The target was the biotin carboxyl carrier protein subunit of acetyl-CoA carboxylase from Pseudomonadota, possibly a single domain of it.

Target sequence: TSTPLLGADSGVLVALEVAEGERVRAGQRVAILEAMKMEFEVKAPGGGIVRRLAASLGEPLEEGATLLFLEPTEDD

Starting nanobody, numbered sequentially along its chain: EVQLVESGGGLVQAGGSLRLSCAASGFLSDKIVTYWYRQAPGKEREWVAAITRGGTTAYADSVKGRFTISRDNSKNTVYLQMNSLKPEDTAVYYCNVLEFRPGRPTESYWGQGTQVTVSS

In silico complex, binder last:
Amino acid sequence: TSTPLLGADSGVLVALEVAEGERVRAGQRVAILEAMKMEFEVKAPGGGIVRRLAASLGEPLEEGATLLFLEPTEDD
Amino acid sequence: EVQLVESGGGLVQAGGSLRLSCAASGFLSDKIVTYWYRQAPGKEREWVAAITRGGTTAYADSVKGRFTISRDNSKNTVYLQMNSLKPEDTAVYYCNVLEFRPGRPTESYWGQGTQVTVSS
């Protein structure tokens, strides 16, 4: 079961640094959002596998939009 | 320093209800997402529900229609109302807050967990 990684604000996805199927570690930067002239570096909250990208580079996103889905692994 | 404390767990019969709370202390920005996870013995931790500060919610398929995540308007507390509980819902429930910080990486906070046991 995959966890949706939600954005906490509306904004634009200005960087997407992972691909579907990629294993990520806790704290690994996966994306950058730009909102109100500020950048927000989005880090994986835990280790996992990117199962689906749900947002595209340059896409305007509403608050709460799903950025990607992570399947957690046993390692955090 | 941010701390999260879960409460409201306990022993309940199948078909019953419980309400979990996740209370935050310390300063958090208004750009947060709160997740509930659960972990049964011998199993991997699994996501249950999420709510943004703005009120957007998401639920795992296994709990849709039975669980409701909400937040208190006076804030710093997120609730998980669990209805129609099944023995399969037995687990330690954890809250997790993901804080989006301007010009800084996101930060992740975890609570200690609260045990939910559903007897048949």

All structures and outcomes were computed, with the effect of each replacement inferred from a predicted interface rather than measured.

The first mutant combined P102R and T106S in the binder's CDR3. P102 had rested on the target's M38 and F40, while T106 hydrogen-bonded to the backbone of E41 and K43. For this mutant, predicted binding weakened, and the starting design remained the reference. Both new residues kept the old contacts, which left the decline unexplained, although losing proline may have loosened the loop.

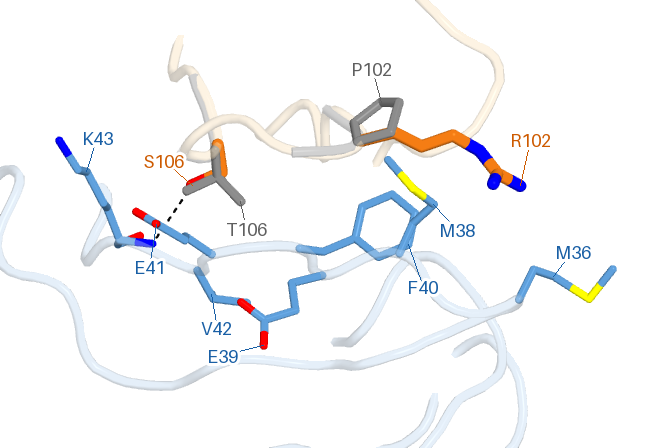
P102R and T106S beside target residues M38, F40, E41 and K43, with old side chains gray, new ones orange and the target blue. Each close-up shows one of several predicted models, with close polar atoms joined by dashes; the description keeps to bonds found in a majority of the models.

F100V and G103S also lay in CDR3. F100 had covered the target's G7, A8, F40 and V42, and G103 had paired backbone to backbone with E39. Here, modelled binding got much worse. Valine reached only A8 and F40, serine made no lasting contact, and the binder's T106 lost its backbone pairing with the target's E41. A smaller hydrophobic anchor and disturbed strand pairing probably both contributed.

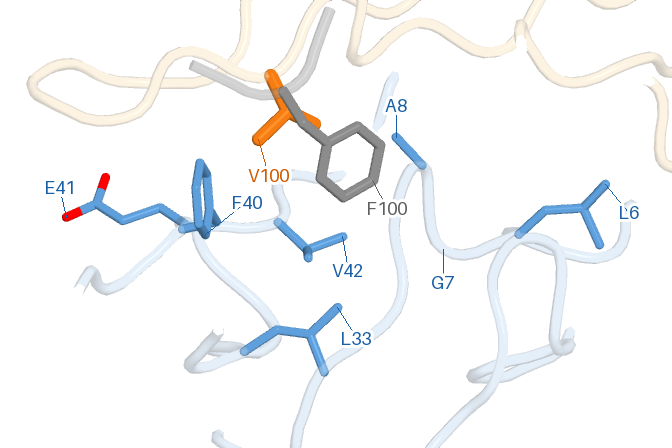
F100V near target residues G7, A8, F40 and V42.

P102R and P105R replaced two CDR3 prolines, the first lying against the target's M38 and F40, the second against E41 and K43. The predicted verdict on binding was a sharp decline. No reliable bound arrangement emerged. Proline restricts the backbone, so two flexible, charged substitutes may have left the loop poorly shaped for the target.

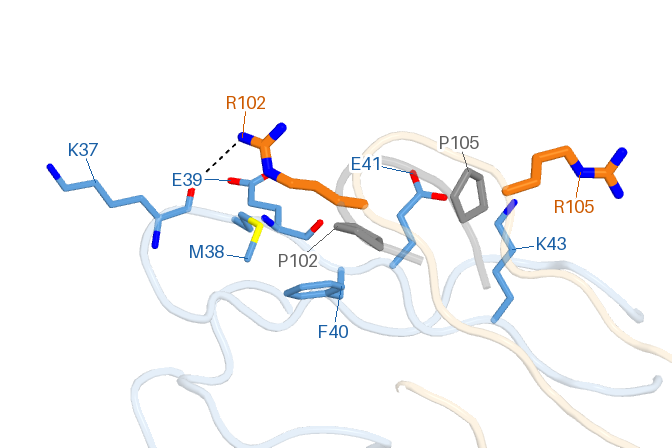
P102R and P105R near target residues M38, F40, E41 and K43.

P105R was next paired with T106S, changing the proline over the target's E41 and K43 and the threonine bonded to their backbone. The pair rendered the binder less adhesive in the model. R105 only grazed E41, and S106 kept a hydrogen bond there but lacked the backbone pairing and the bond to K43. The binder's R104 gained a salt bridge to the target's E39, yet approached the like-charged R29. The new ion pair apparently could not repay the lost fit.

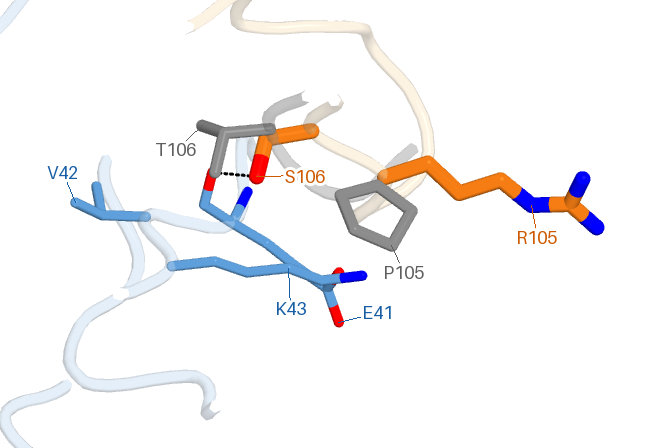
P105R and T106S beside target residues E41, V42 and K43.

Y35S in CDR1 accompanied G103D in CDR3. Y35 had leaned on the target's T3 and hydrogen-bonded to the backbone of P4 and L6, while G103 paired with E39. For this mutant, computed binding strength fell steeply, and the complex could not be placed with confidence. Serine was probably too short to stand in for tyrosine, and aspartate may have been repelled by the acidic E39.

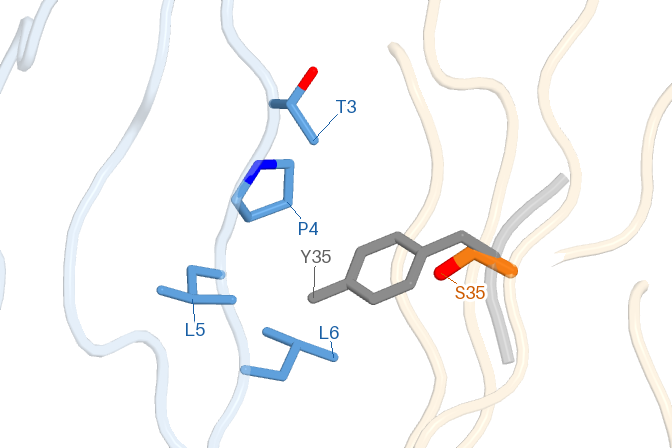
Y35S beside target residues T3, P4, L5 and L6.

G54Y altered a CDR2 glycine whose backbone bonded to the target's E63, and P102M altered the proline on M38 and F40. With these, predicted binding got much worse. Tyrosine lay against E63 without the hydrogen bond, while methionine retained proline's partners. Glycine may have allowed a turn that presented the backbone to E63, though the proline's loss could also have mattered.

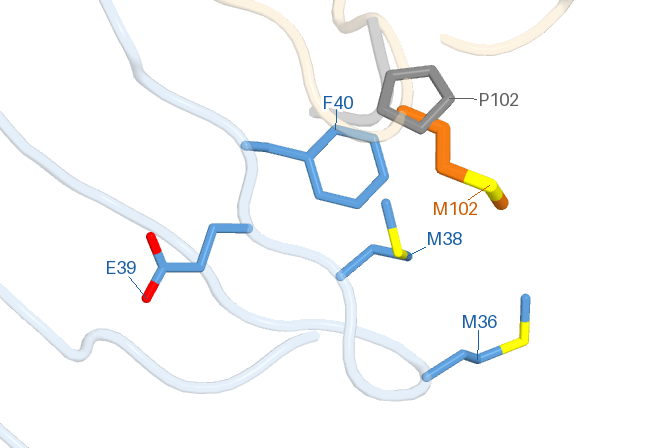
P102M near target residues M36, M38, E39 and F40.

F100W and R104K changed the CDR3 ring on the target's G7, A8, F40 and V42, and an arginine that merely brushed E39 and E41. The modelled verdict was improved binding, and this mutant became the reference. Tryptophan kept phenylalanine's contacts and extended to D9 and L33, whereas lysine stayed peripheral. Fuller coverage of this largely nonpolar patch was the likeliest reason, although neither replacement was tested alone.

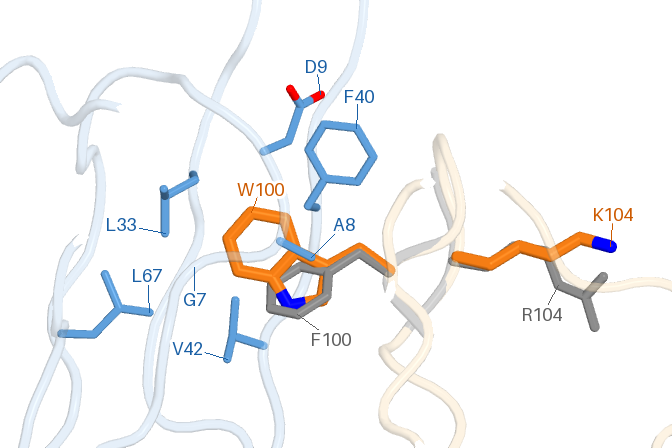
F100W and R104K, with target residues G7, A8, D9, L33, F40 and V42.

Y35R and S108N involved the tyrosine on the target's T3, P4 and L6, and a CDR3 serine at the fringe of P45. They left the binder far less adhesive in the prediction, with no dependable binding position. Arginine can donate hydrogen bonds, but its charged, flexible chain was probably a poor substitute for a ring on this uncharged stretch.

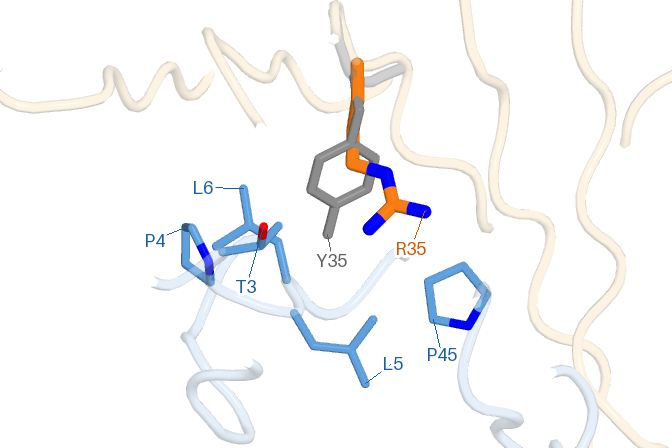
Y35R overlaid on the earlier design's pose, near target residues T3 to L6 and P45.

V33E in CDR1 was combined with G54D in CDR2. The valine had nestled against the target's L6 and A8, and the glycine had bonded to E63. For this mutant, expected binding strength shrank greatly, and its placement was uncertain. In the old arrangement, one carboxylate would have faced nonpolar side chains and the other a like charge, both plausible penalties.

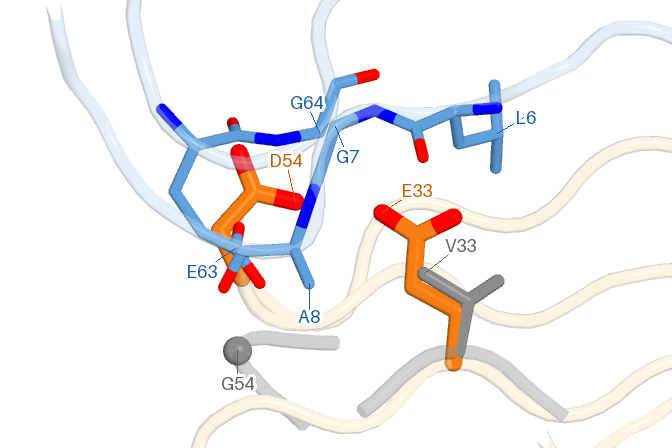
V33E and G54D overlaid on the earlier design's pose, near target residues L6, A8 and E63.

R53G removed a CDR2 side chain that scarcely met the target's E63, while G103N changed the CDR3 glycine paired with E39. This time, predicted binding got better, and the mutant became the reference. N103 preserved the pairing and added a hydrogen bond to E39's backbone, and the binder's T56 bonded to E63, as it had at the start. Glycine was therefore dispensable at 103. Asparagine's neutral amide may have suited the site better than serine or aspartate, though R53G could share the credit.

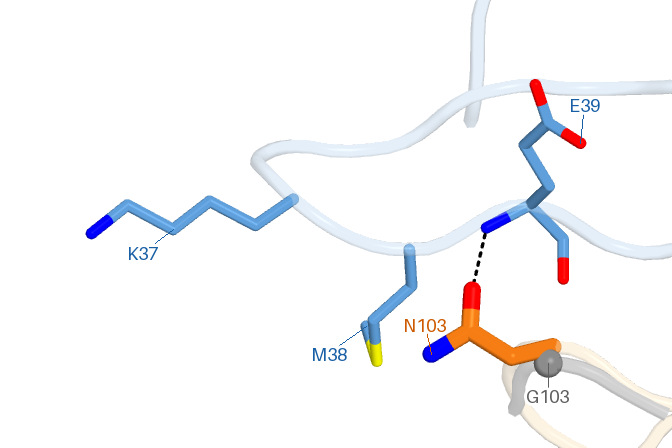
G103N beside target residues K37, M38 and E39.

Y35R returned alongside T52N in CDR2. The tyrosine had engaged the target's T3, P4 and L6, and the threonine had touched L6 and hydrogen-bonded to E63. The computed verdict was much weaker binding, without a trustworthy complex. A second decline with arginine at 35 cast suspicion on that replacement and left the effect of T52N unresolved.

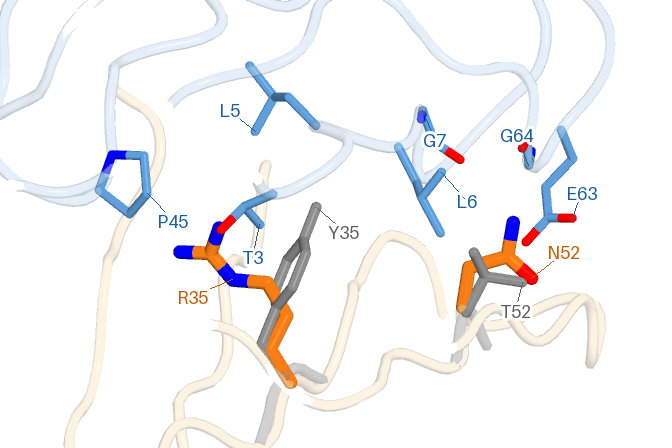
Y35R and T52N overlaid on the earlier design's pose, near target residues T3, L6 and E63.

Y35W and T106S changed the same tyrosine and the threonine bonded to the backbone of the target's E41 and K43. They rendered the binder more adhesive in the model, and both entered the reference. Tryptophan kept T3 and the bond to P4, gave up the bond to L6, and reached L5 and P45. The binder's Y37 and S108 gained hydrogen bonds to the target's T3 and P45 backbone, respectively. Since serine simply preserved threonine's bonds, the broader ring was the more probable source of the gain.

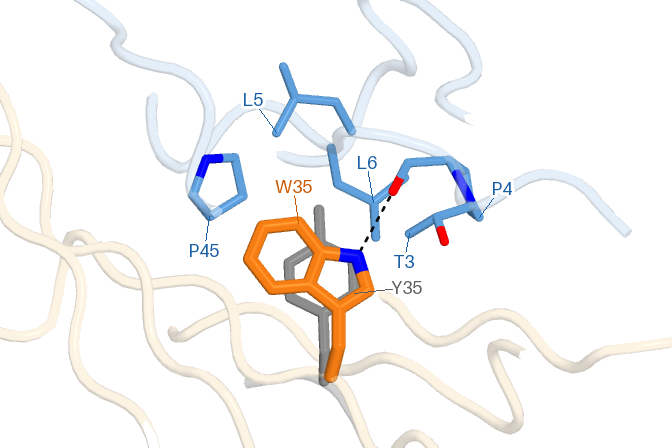
Y35W among target residues T3, P4, L5, L6 and P45.

G54S and N96R altered the glycine bonded to the target's E63 and a CDR3 asparagine marginally touching P45. For this mutant, predicted binding dropped heavily, and no convincing complex formed. Even a small side chain may have disturbed the turn at 54, but crowding by arginine was also possible.

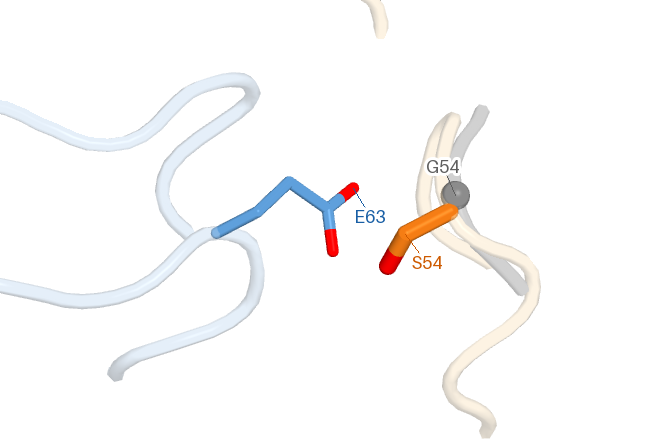
G54S overlaid on the earlier design's pose, beside the target's E63.

D30E lengthened a CDR1 residue that skimmed the target's A8, and P105F replaced the proline on E41 and K43. Modelled binding got far worse, with no settled placement. As with arginine at 105, losing the compact, rigid ring seemed a likely cause, although D30E could not be excluded.

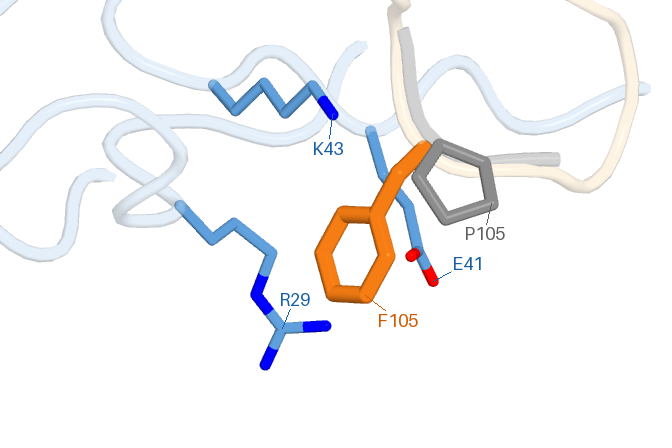
P105F near target residues R29, E41 and K43.

W100K and R101V changed the tryptophan spanning the target's G7 to D9, L33, F40 and V42, and its CDR3 neighbor, which hardly met E39 and F40. The predicted verdict was a large loss of binding, and the model found no secure fit. Lysine probably offered too little flat surface and brought charge to a mostly hydrophobic site.

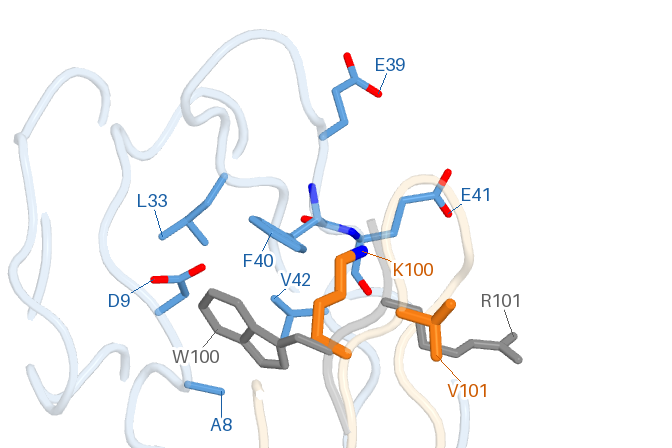
W100K and R101V overlaid on the earlier design's pose, near target residues A8, D9, L33, F40 and V42.

W100F and S106T restored two starting residues, replacing the tryptophan on that patch and the serine bonded to the target's E41 and K43 backbone. They made the binder much less adhesive in the prediction. Phenylalanine missed D9 and L33, threonine lost one bond to E41 while touching V42, and the binder's W35 and L98 lost contact with the target's P45. This again suggested a preference for the larger ring, though serine may also have helped in this setting.

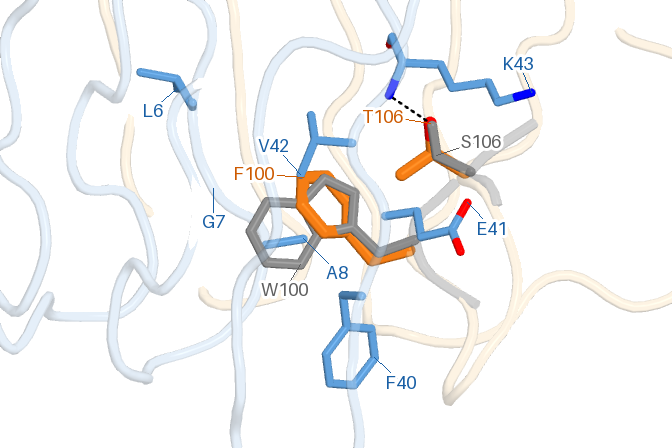
W100F and S106T near target residues G7, A8, F40, E41, V42 and K43.

K31W in CDR1 accompanied G53D in CDR2. The lysine had formed a salt bridge with the target's D9 and touched F40, while the glycine lay at the margin of E63. For this mutant, computed binding strength fell sharply, and the binder's position became unreliable. Removing an ion pair and placing an acid near E63 could each have been responsible.

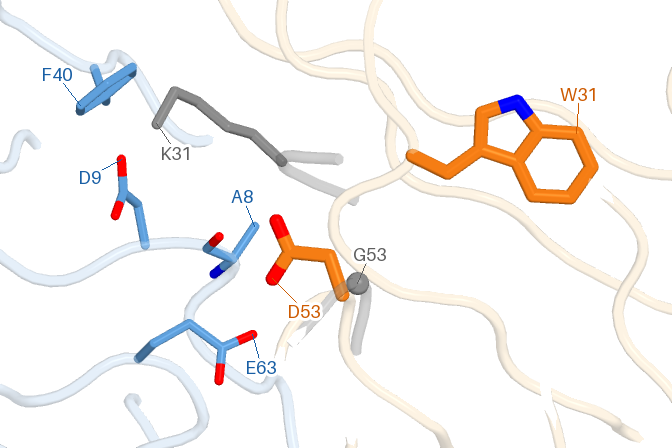
K31W and G53D overlaid on the earlier design's pose, near target residues D9, F40 and E63.

The best design was the reference carrying Y35W, R53G, F100W, G103N, R104K and T106S. It was predicted to bind far better than the starting nanobody, through a confidently modelled interface.

Final sequence: EVQLVESGGGLVQAGGSLRLSCAASGFLSDKIVTWWYRQAPGKEREWVAAITGGGTTAYADSVKGRFTISRDNSKNTVYLQMNSLKPEDTAVYYCNVLEWRPNKPSESYWGQGTQVTVSS

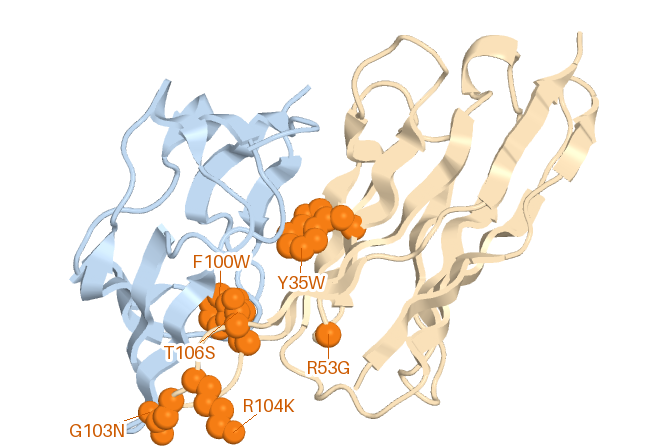
The whole final complex, with the target pale blue, the binder pale orange and side chains differing from the start as orange spheres.

Because replacements came in pairs, the preferences at single positions remained inferences. The predictions favored broad aromatic side chains at two binder sites: W35 against the target's T3 to L5 and P45, and W100 across G7 to D9, L33, F40 and V42. They also favored a CDR3 running along the target's E39 to K43 strand, with prolines at 102 and 105 and backbone hydrogen bonds from the neutral N103 and S106. Around this core, the favored binder kept K31 paired with the target's D9, a nonpolar V33 on L6 and A8, and T52, G54 and T56 hydrogen-bonded to E63.

The predictions argued against small or charged residues at either aromatic site, replacing the two prolines, adding a side chain at 54, and placing acids against the target's L6, E39 or E63.